The target is organic hydroperoxide resistance protein from Streptosporangiaceae.

Target sequence: MNHDARPDPQRPGTTVASDYSGPGVEAETAGDGAAPRDASGEADGYSTLYTARASSRGGRTGRVTAEGGTLDLEMRAPRELGGPGGAVDPEQLLAAAYAACFHNSLELVAGRGGVDTGGASVDAAVELRKRGKSDDYAIGVELTVHLPQADPETARRLTEQAHRHCPYSKALLSGVEVGVHVA

Starting minibinder: QRYDETYEPLERGPRATSFLRVRRNLDTGEVTVSIAILRRDDDDADLDEGTRSRLFARARAFFARVSQ

Predicted complex (target, then binder):
Amino acid sequence: MNHDARPDPQRPGTTVASDYSGPGVEAETAGDGAAPRDASGEADGYSTLYTARASSRGGRTGRVTAEGGTLDLEMRAPRELGGPGGAVDPEQLLAAAYAACFHNSLELVAGRGGVDTGGASVDAAVELRKRGKSDDYAIGVELTVHLPQADPETARRLTEQAHRHCPYSKALLSGVEVGVHVA
Amino acid sequence: QRYDETYEPLERGPRATSFLRVRRNLDTGEVTVSIAILRRDDDDADLDEGTRSRLFARARAFFARVSQ
Repeated sequence: MNHDARPDPQRPGTTVASDYSGPGVEAETAGDGAAPRDASGEADGYSTLYTARASSRGGRTGRVTAEGGTLDLEMRAPRELGGPGGAVDPEQLLAAAYAACFHNSLELVAGRGGVDTGGASVDAAVELRKRGKSDDYAIGVELTVHLPQADPETARRLTEQAHRHCPYSKALLSGVEVGVHVA
Repeated sequence: QRYDETYEPLERGPRATSFLRVRRNLDTGEVTVSIAILRRDDDDADLDEGTRSRLFARARAFFARVSQ
């Protein structure tokens, strides 16, 4: 009956080595070397701060859930693609994630410049595209930033800076590592 | 609604290009800034003038579709 009665040991940030508070926790003397302890071991200079996990199950009328129970959504294809509609689709999930991530980047870069982003919002549109008659699909993305308290030049500059900072923008412009494994 | 708007390229990577639109609503004074992110195809690797014009046309068309 109570689906969340048990503590969730899979909660991000509460288990495993992700509780490390960063390089200063053990001081370099405990770590034996000049380099801080890097949980990911990545050569690109990044270390992993957080990993979100989600699952998709259930065919054409399925569900997407996130670890920790913070997301639980019915999935249906939109009517525009011949589906029943009335539930979420992968393009909407990407649009929501990107809008939120871009908005976080916007707040960061605005804060560096002392600009108030009160009342701001970020909209995202994700277009699903197909090449001719093939099964070759791609996406297009538009982000729109509303900064009601900023003049046009400030809004332009902050939006450009947010775009350079946002991890999703970087991923789309330059790619990311993707591992695929069949269990 | 009536808009005053400008467009500019905001190229950022080998896999995609970005275009920026600054728009002012002439009736309300609201300003919005939009970024379109369009995948570059493998056959777009040569960025001659024809390719740039086609990418710009795609960006303008994309903005028109999604901003309605």

All structures and binding outcomes here were computed rather than measured.

## Step 1: Positions 16, 31, 41 and 65

The starting binder, the first template, received A16E, V31Y, D41S and R65E. A16 had rested on target L173 and V31 on target P152, R65 had formed a salt bridge with target E127, and D41 had no steady partner. Predicted affinity fell, and the template stayed. The variant could not be placed confidently, so the cause was uncertain, though reversing the charge beside E127 may have contributed.

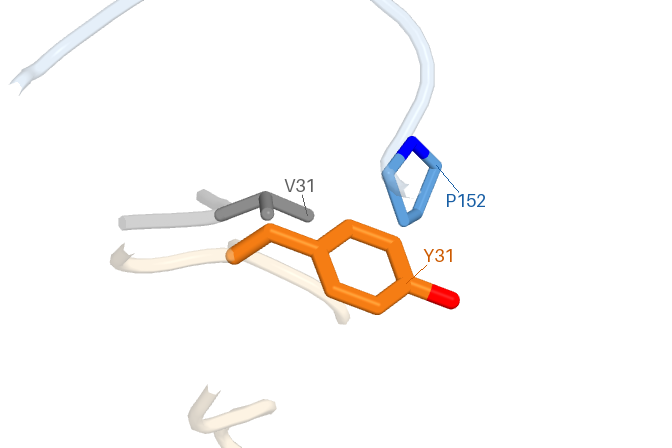
V31Y near target P152, with the variant overlaid on the earlier pose (old side chain gray, new orange, target residues blue). Only one of the repeated predictions is pictured each time, with dashes for its possible hydrogen bonds; the text follows the consensus of the predictions, so the two can differ.

## Step 2: Position 8

E8D shortened a first-strand side chain that formed a salt bridge with target R156. The variant scored above the template and replaced it. Aspartate made the same bridge, so the contacts did not explain the gain.

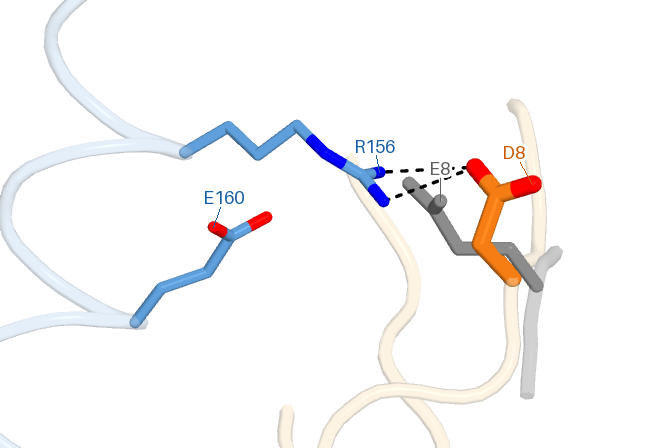
E8D with target R156 and E160.

## Step 3: Positions 16, 20 and 47

A16G, L20M and L47D came together. A16 had touched target L173, L20 had lain against target R156 and E160, and L47 had no lasting contact. The set was predicted to improve binding and was kept. G16 formed a backbone hydrogen bond with L173, while M20 additionally reached target T159. Flexible methionine may have fitted the helix surface better, though no mutation was isolated.

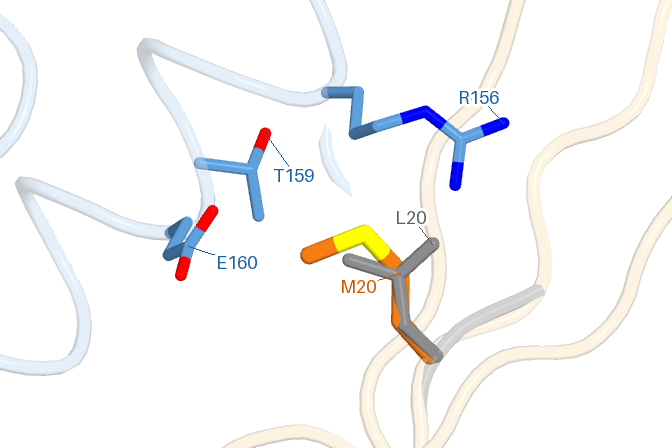
L20M with target R156, T159 and E160.

## Step 4: Positions 8, 17, 39 and 41

The mutations were D8E, T17N, R39P and D41E. D8 had paired with target R156, T17 had grazed target L173, R39 had sat near target R131, and D41 had been free. Predicted affinity rose, making this the template. E8 kept the bridge, N17 and E41 touched the target only lightly, and P39 brushed target R129, A138 and I139. Removing arginine from beside R131 plausibly relieved repulsion, as did the loss of an approach between binder E11 and target E160.

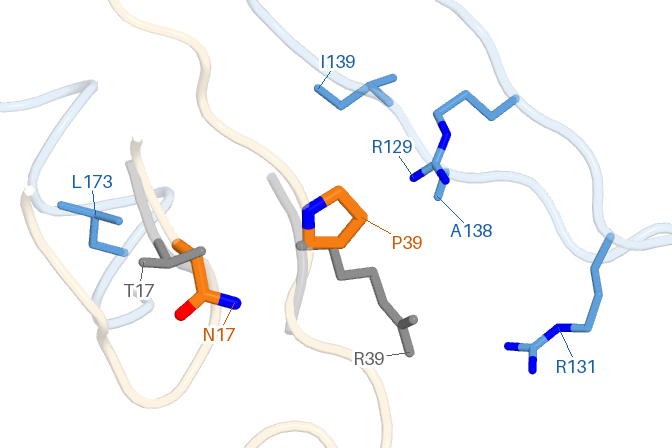
R39P and T17N with target R129, R131, A138, I139 and L173.

## Step 5: Positions 8, 33 and 37

E8Y, V33A and I37D were combined. E8 had paired with target R156. V33 had packed against target A155 and T159, and I37 against target Y98, V141, L143, H163 and L172, with a backbone hydrogen bond to V141. The variant came out behind in the prediction and was dropped. Y8 merely leaned on R156, A33 lost A155, and D37 gave up both the packing and the hydrogen bond. A charge in that largely hydrophobic pocket was probably costly.

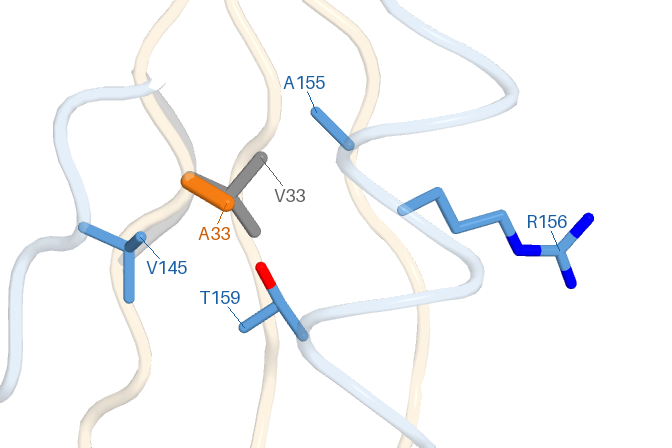
V33A with target V145, A155, R156 and T159.

## Step 6: Positions 8, 16, 17 and 20

This step introduced E8P, G16D, N17M and M20L. E8 had bridged to target R156, G16 had hydrogen-bonded to target L173, which N17 grazed, and M20 had covered R156 and target E160. The variant scored below the template and was discarded. P8 lost the bridge, D16 lost the backbone bond, and L20 hardly reached R156. These losses may have loosened the binder's first two strands on the target.

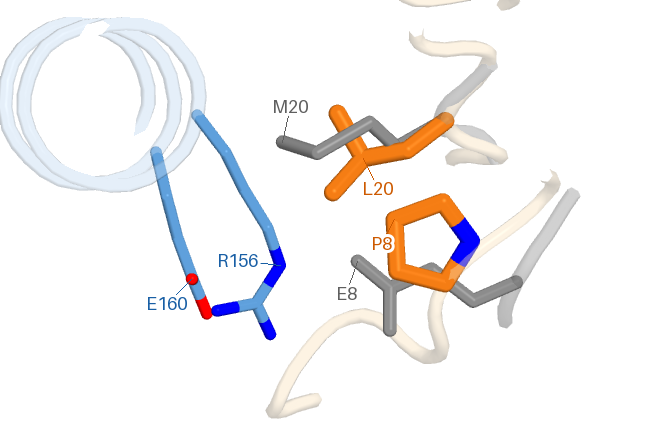
M20L and E8P with target R156 and E160.

## Step 7: Positions 42 and 55

D42P and L55I changed a loop residue and a helix residue, neither in steady contact with the target. Predicted affinity rose, and both were carried forward. The new residues also stayed off the interface, leaving the gain unexplained, although proline may have stiffened the loop.

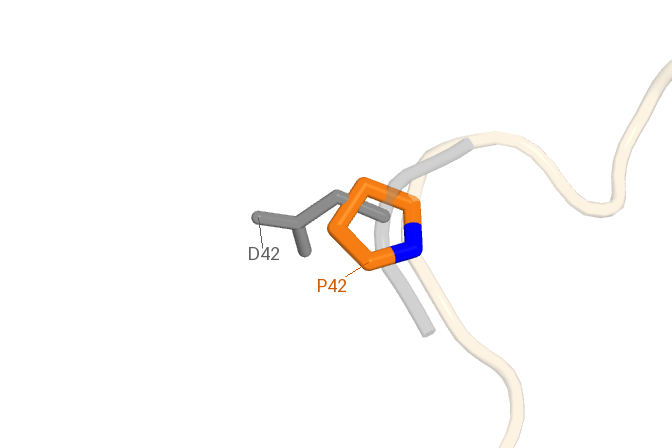
D42P, with no target residue close enough to draw.

## Step 8: Positions 31, 37 and 62

V31F, I37A and F62M altered three hydrophobic contacts: V31 on target P152, I37 in its pocket, and F62 across target E127, G140, V141 and E142. The set was predicted to impair binding severely and was not kept. F31 added target D151 and A155, and M62 retained the same partners. A37 kept its backbone bond but packed only against target L172, making the emptied pocket the likeliest cause.

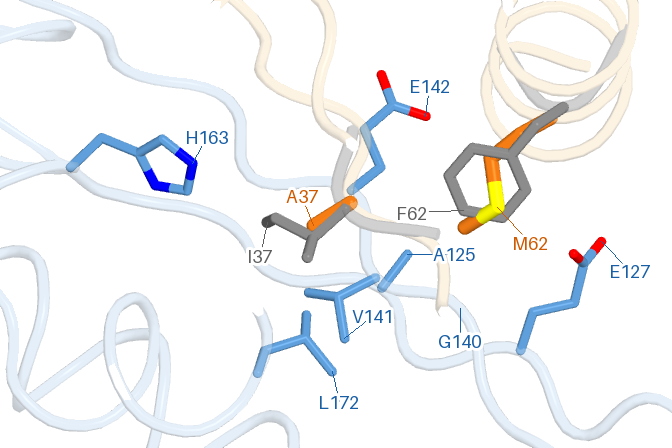
I37A and F62M with target A125, E127, G140, V141, E142, H163 and L172.

## Step 9: Positions 18, 21, 37 and 65

S18I, R21K, I37L and R65M were made together. S18 had hydrogen-bonded to target H163, beside the pocket holding I37, while R21 and R65 had formed salt bridges with target E142 and E127, respectively. Predicted affinity fell sharply, and the template stood. No reliable pose emerged. Isoleucine and methionine could not supply the polar bonds they replaced, but blame could not be assigned.

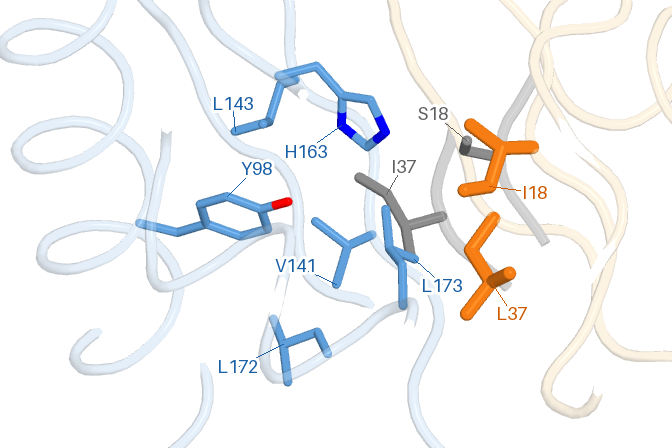
I37L and S18I with target Y98, V141, L143, H163, L172 and L173.

## Step 10: Positions 30, 34, 37 and 62

The mutations were E30D, S34T, I37V and F62E. E30 and S34 had hydrogen-bonded to target H146 and T144, respectively, I37 had filled its pocket, and F62 had lain across the target's sheet. The variant came out far behind in the prediction and was set aside. T34 preserved its bond, but D30 did not, and V37 packed only on target L172. E62 sat near target E127 and E142, so charge repulsion probably compounded the lost packing.

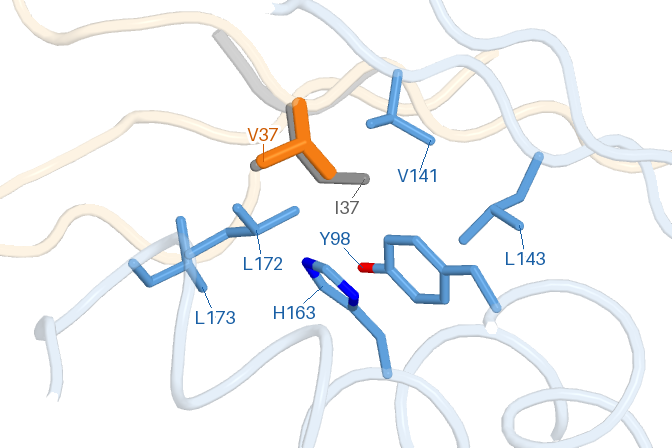
I37V with target Y98, V141, L143, H163, L172 and L173.

## Step 11: Positions 21 and 30

R21N and E30H replaced the salt bridge partner of target E142 and the hydrogen bond partner of target H146. The pair scored far below the template, which was retained. Neither new residue held a steady contact. The long, charged side chains apparently mattered, though their contributions could not be separated.

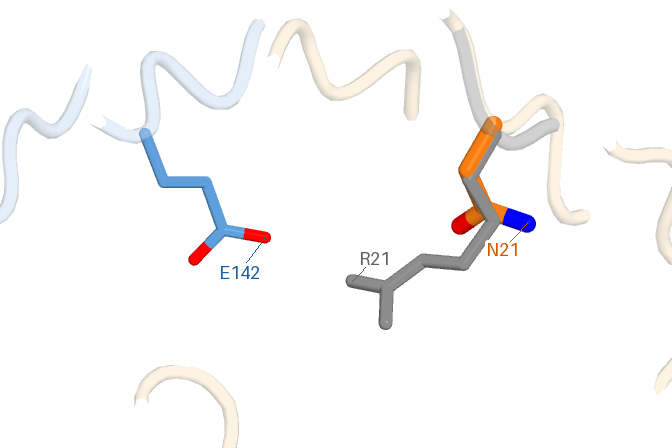
R21N with target E142.

## Step 12: Positions 9, 19, 50 and 56

P9L, F19V, G50A and F56L all involved residues without steady target contacts. The variant came out ahead in the prediction and became the template. No new contact accounted for this. The effect may have lain in the binder's own fold, since leucine and valine suit strands and alanine suits a helix better than glycine.

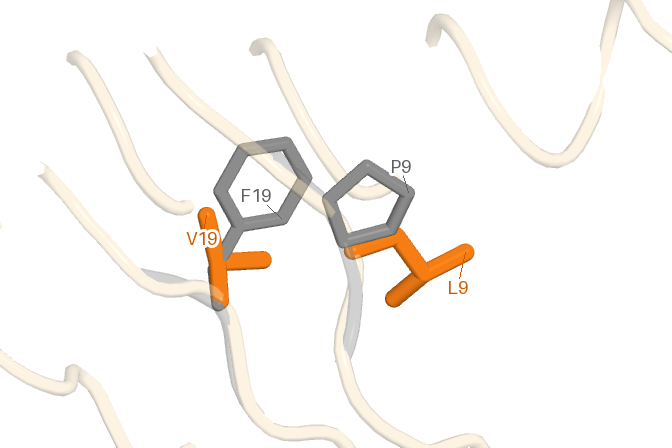
P9L and F19V, with no target residue near enough to draw.

## Step 13: Positions 38 and 41

L38V and E41R changed peripheral residues: L38 had brushed target R129 and G140, and E41 target R131. Predicted affinity fell steeply, and neither was kept. V38 only grazed R129, R41 made no steady contact, and binder I37 lost its packing on target V141 and L143. Disturbing this neighbor, or adding positive charge near the target's arginines, could explain the drop.

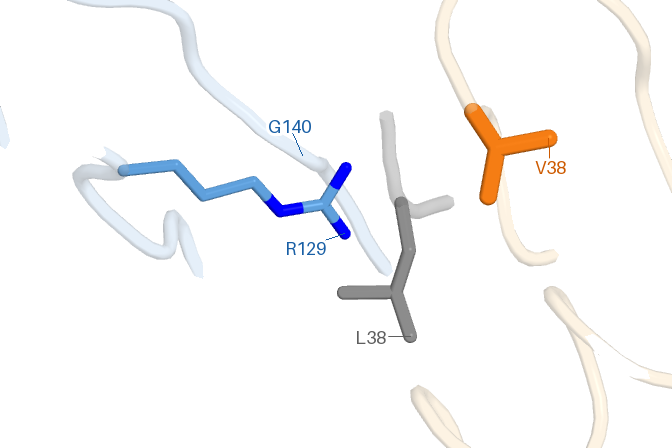
L38V with target R129 and G140.

## Step 14: Positions 8 and 31

E8A and V31Y replaced the residues contacting target R156 and P152, respectively. The variant scored about level with the template, which stayed. A8 lost contact, while Y31 still rested on P152. Unless the effects canceled, the salt bridge was dispensable and tyrosine was tolerated.

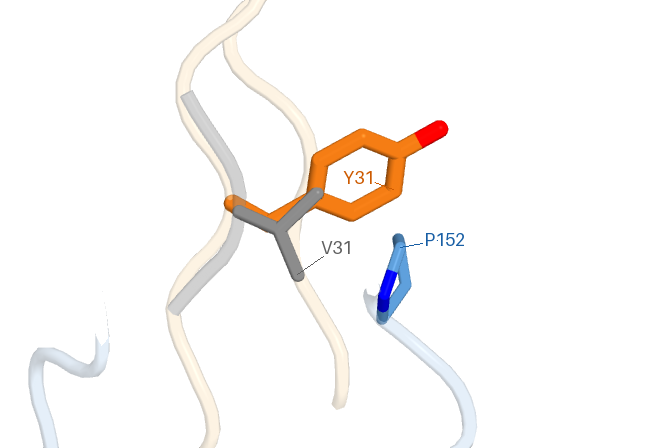
V31Y with target P152.

## Step 15: Position 31

V31I alone enlarged the side chain resting on target P152. Predicted affinity was essentially unchanged, and valine was retained. Isoleucine touched only the same proline, suggesting that extra bulk had little to gain there.

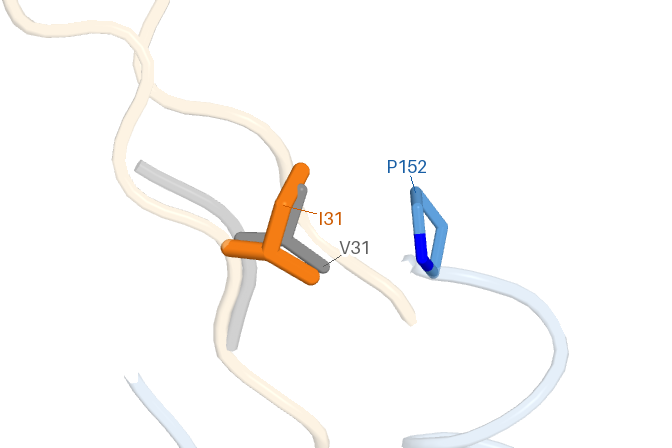
V31I with target P152.

## Step 16: Positions 10, 37 and 65

L10K, I37L and R65I were combined. L10 had packed on target E160, I37 had occupied its pocket, and R65 had paired with target E127. The set was predicted to impair binding greatly and was dropped. K10 bridged to E160 but approached the positive target R156, and I65 barely reached E127. L37 gained target L173 but lost target Y98 and L143, suggesting that pocket fit depended on shape as well as size.

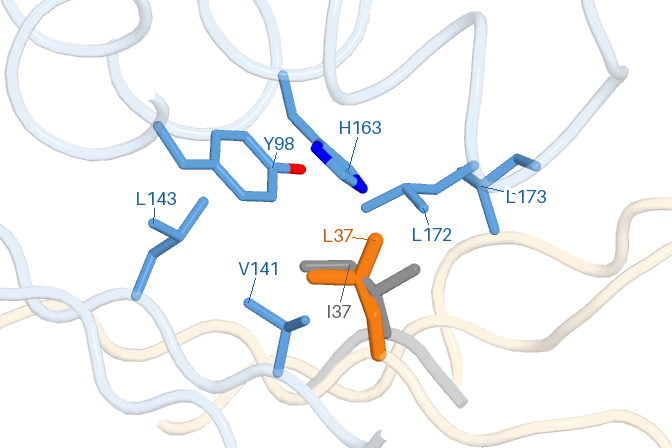
I37L with target Y98, V141, L143, H163, L172 and L173.

## Step 17: Positions 22, 38, 62 and 67

The mutations were V22A, L38Q, F62L and S67V. V22 had touched target R156, L38 had grazed target R129, F62 had covered the target's sheet, and S67 had hydrogen-bonded to target E142. The variant scored below the template and was not adopted. A22 kept its contact and Q38 gained a hydrogen bond to R129, but L62 only skimmed the sheet and V67 lost its partner. Those losses probably outweighed the new bond.

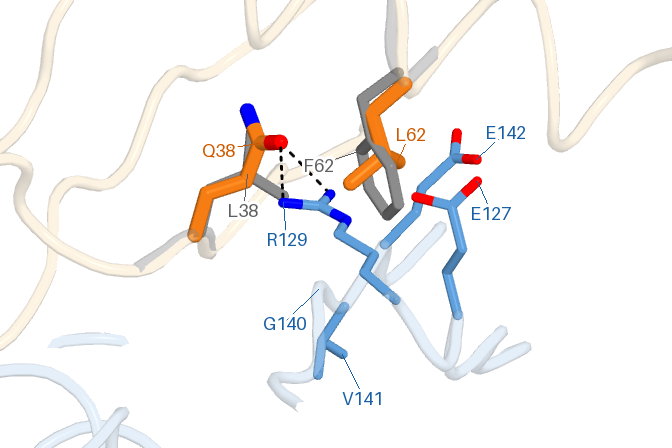
F62L and L38Q with target E127, R129, G140, V141 and E142, with the old binder overlaid on the new pose.

## What the predictions favor

The best design came from step 12 and combined P9L, A16G, T17N, F19V, L20M, R39P, D41E, D42P, L47D, G50A, L55I and F56L. It scored far above the starting binder, with a confidently predicted interface.

Final sequence: QRYDETYELLERGPRGNSVMRVRRNLDTGEVTVSIAILPREPDDADDDEATRSRILARARAFFARVSQ

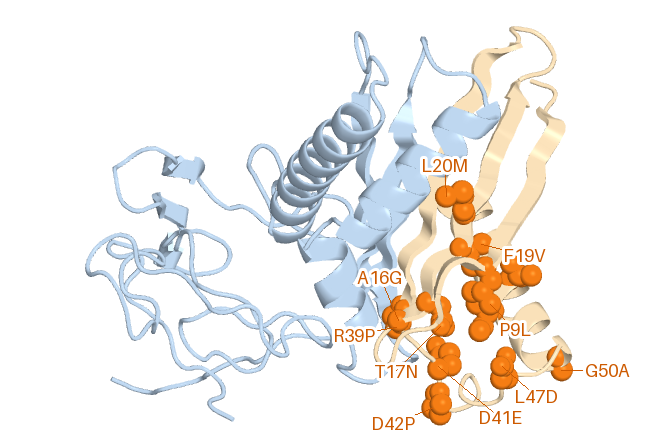
The final complex, with the target pale blue, the binder pale orange and side chains that differ from the start as orange spheres.

The predictions favored a binder strand extending the target's sheet, with V33, I35 and I37 bonding to the backbone of target V145, L143 and V141. Their hydrophobic side chains packed against the target, and isoleucine appeared best in the pocket by target Y98, L143 and L172. Every variant replacing I37 scored lower, although each carried other mutations.

Around this core, the favored binder had methionine at 20 against the target's R156–E160 helix, glycine at 16 beside target L173, serine at 18 bonding to target H163, and a flat aromatic ring at 62. Arginines at 21 and 65 complemented target E142 and E127. Position 31 accepted several hydrophobic side chains, and the salt bridge from position 8 seemed optional.

The predictions argued against shrinking, reshaping or charging residue 37, placing acids opposite target E127 and E142, and placing positive charge near target R129 and R131.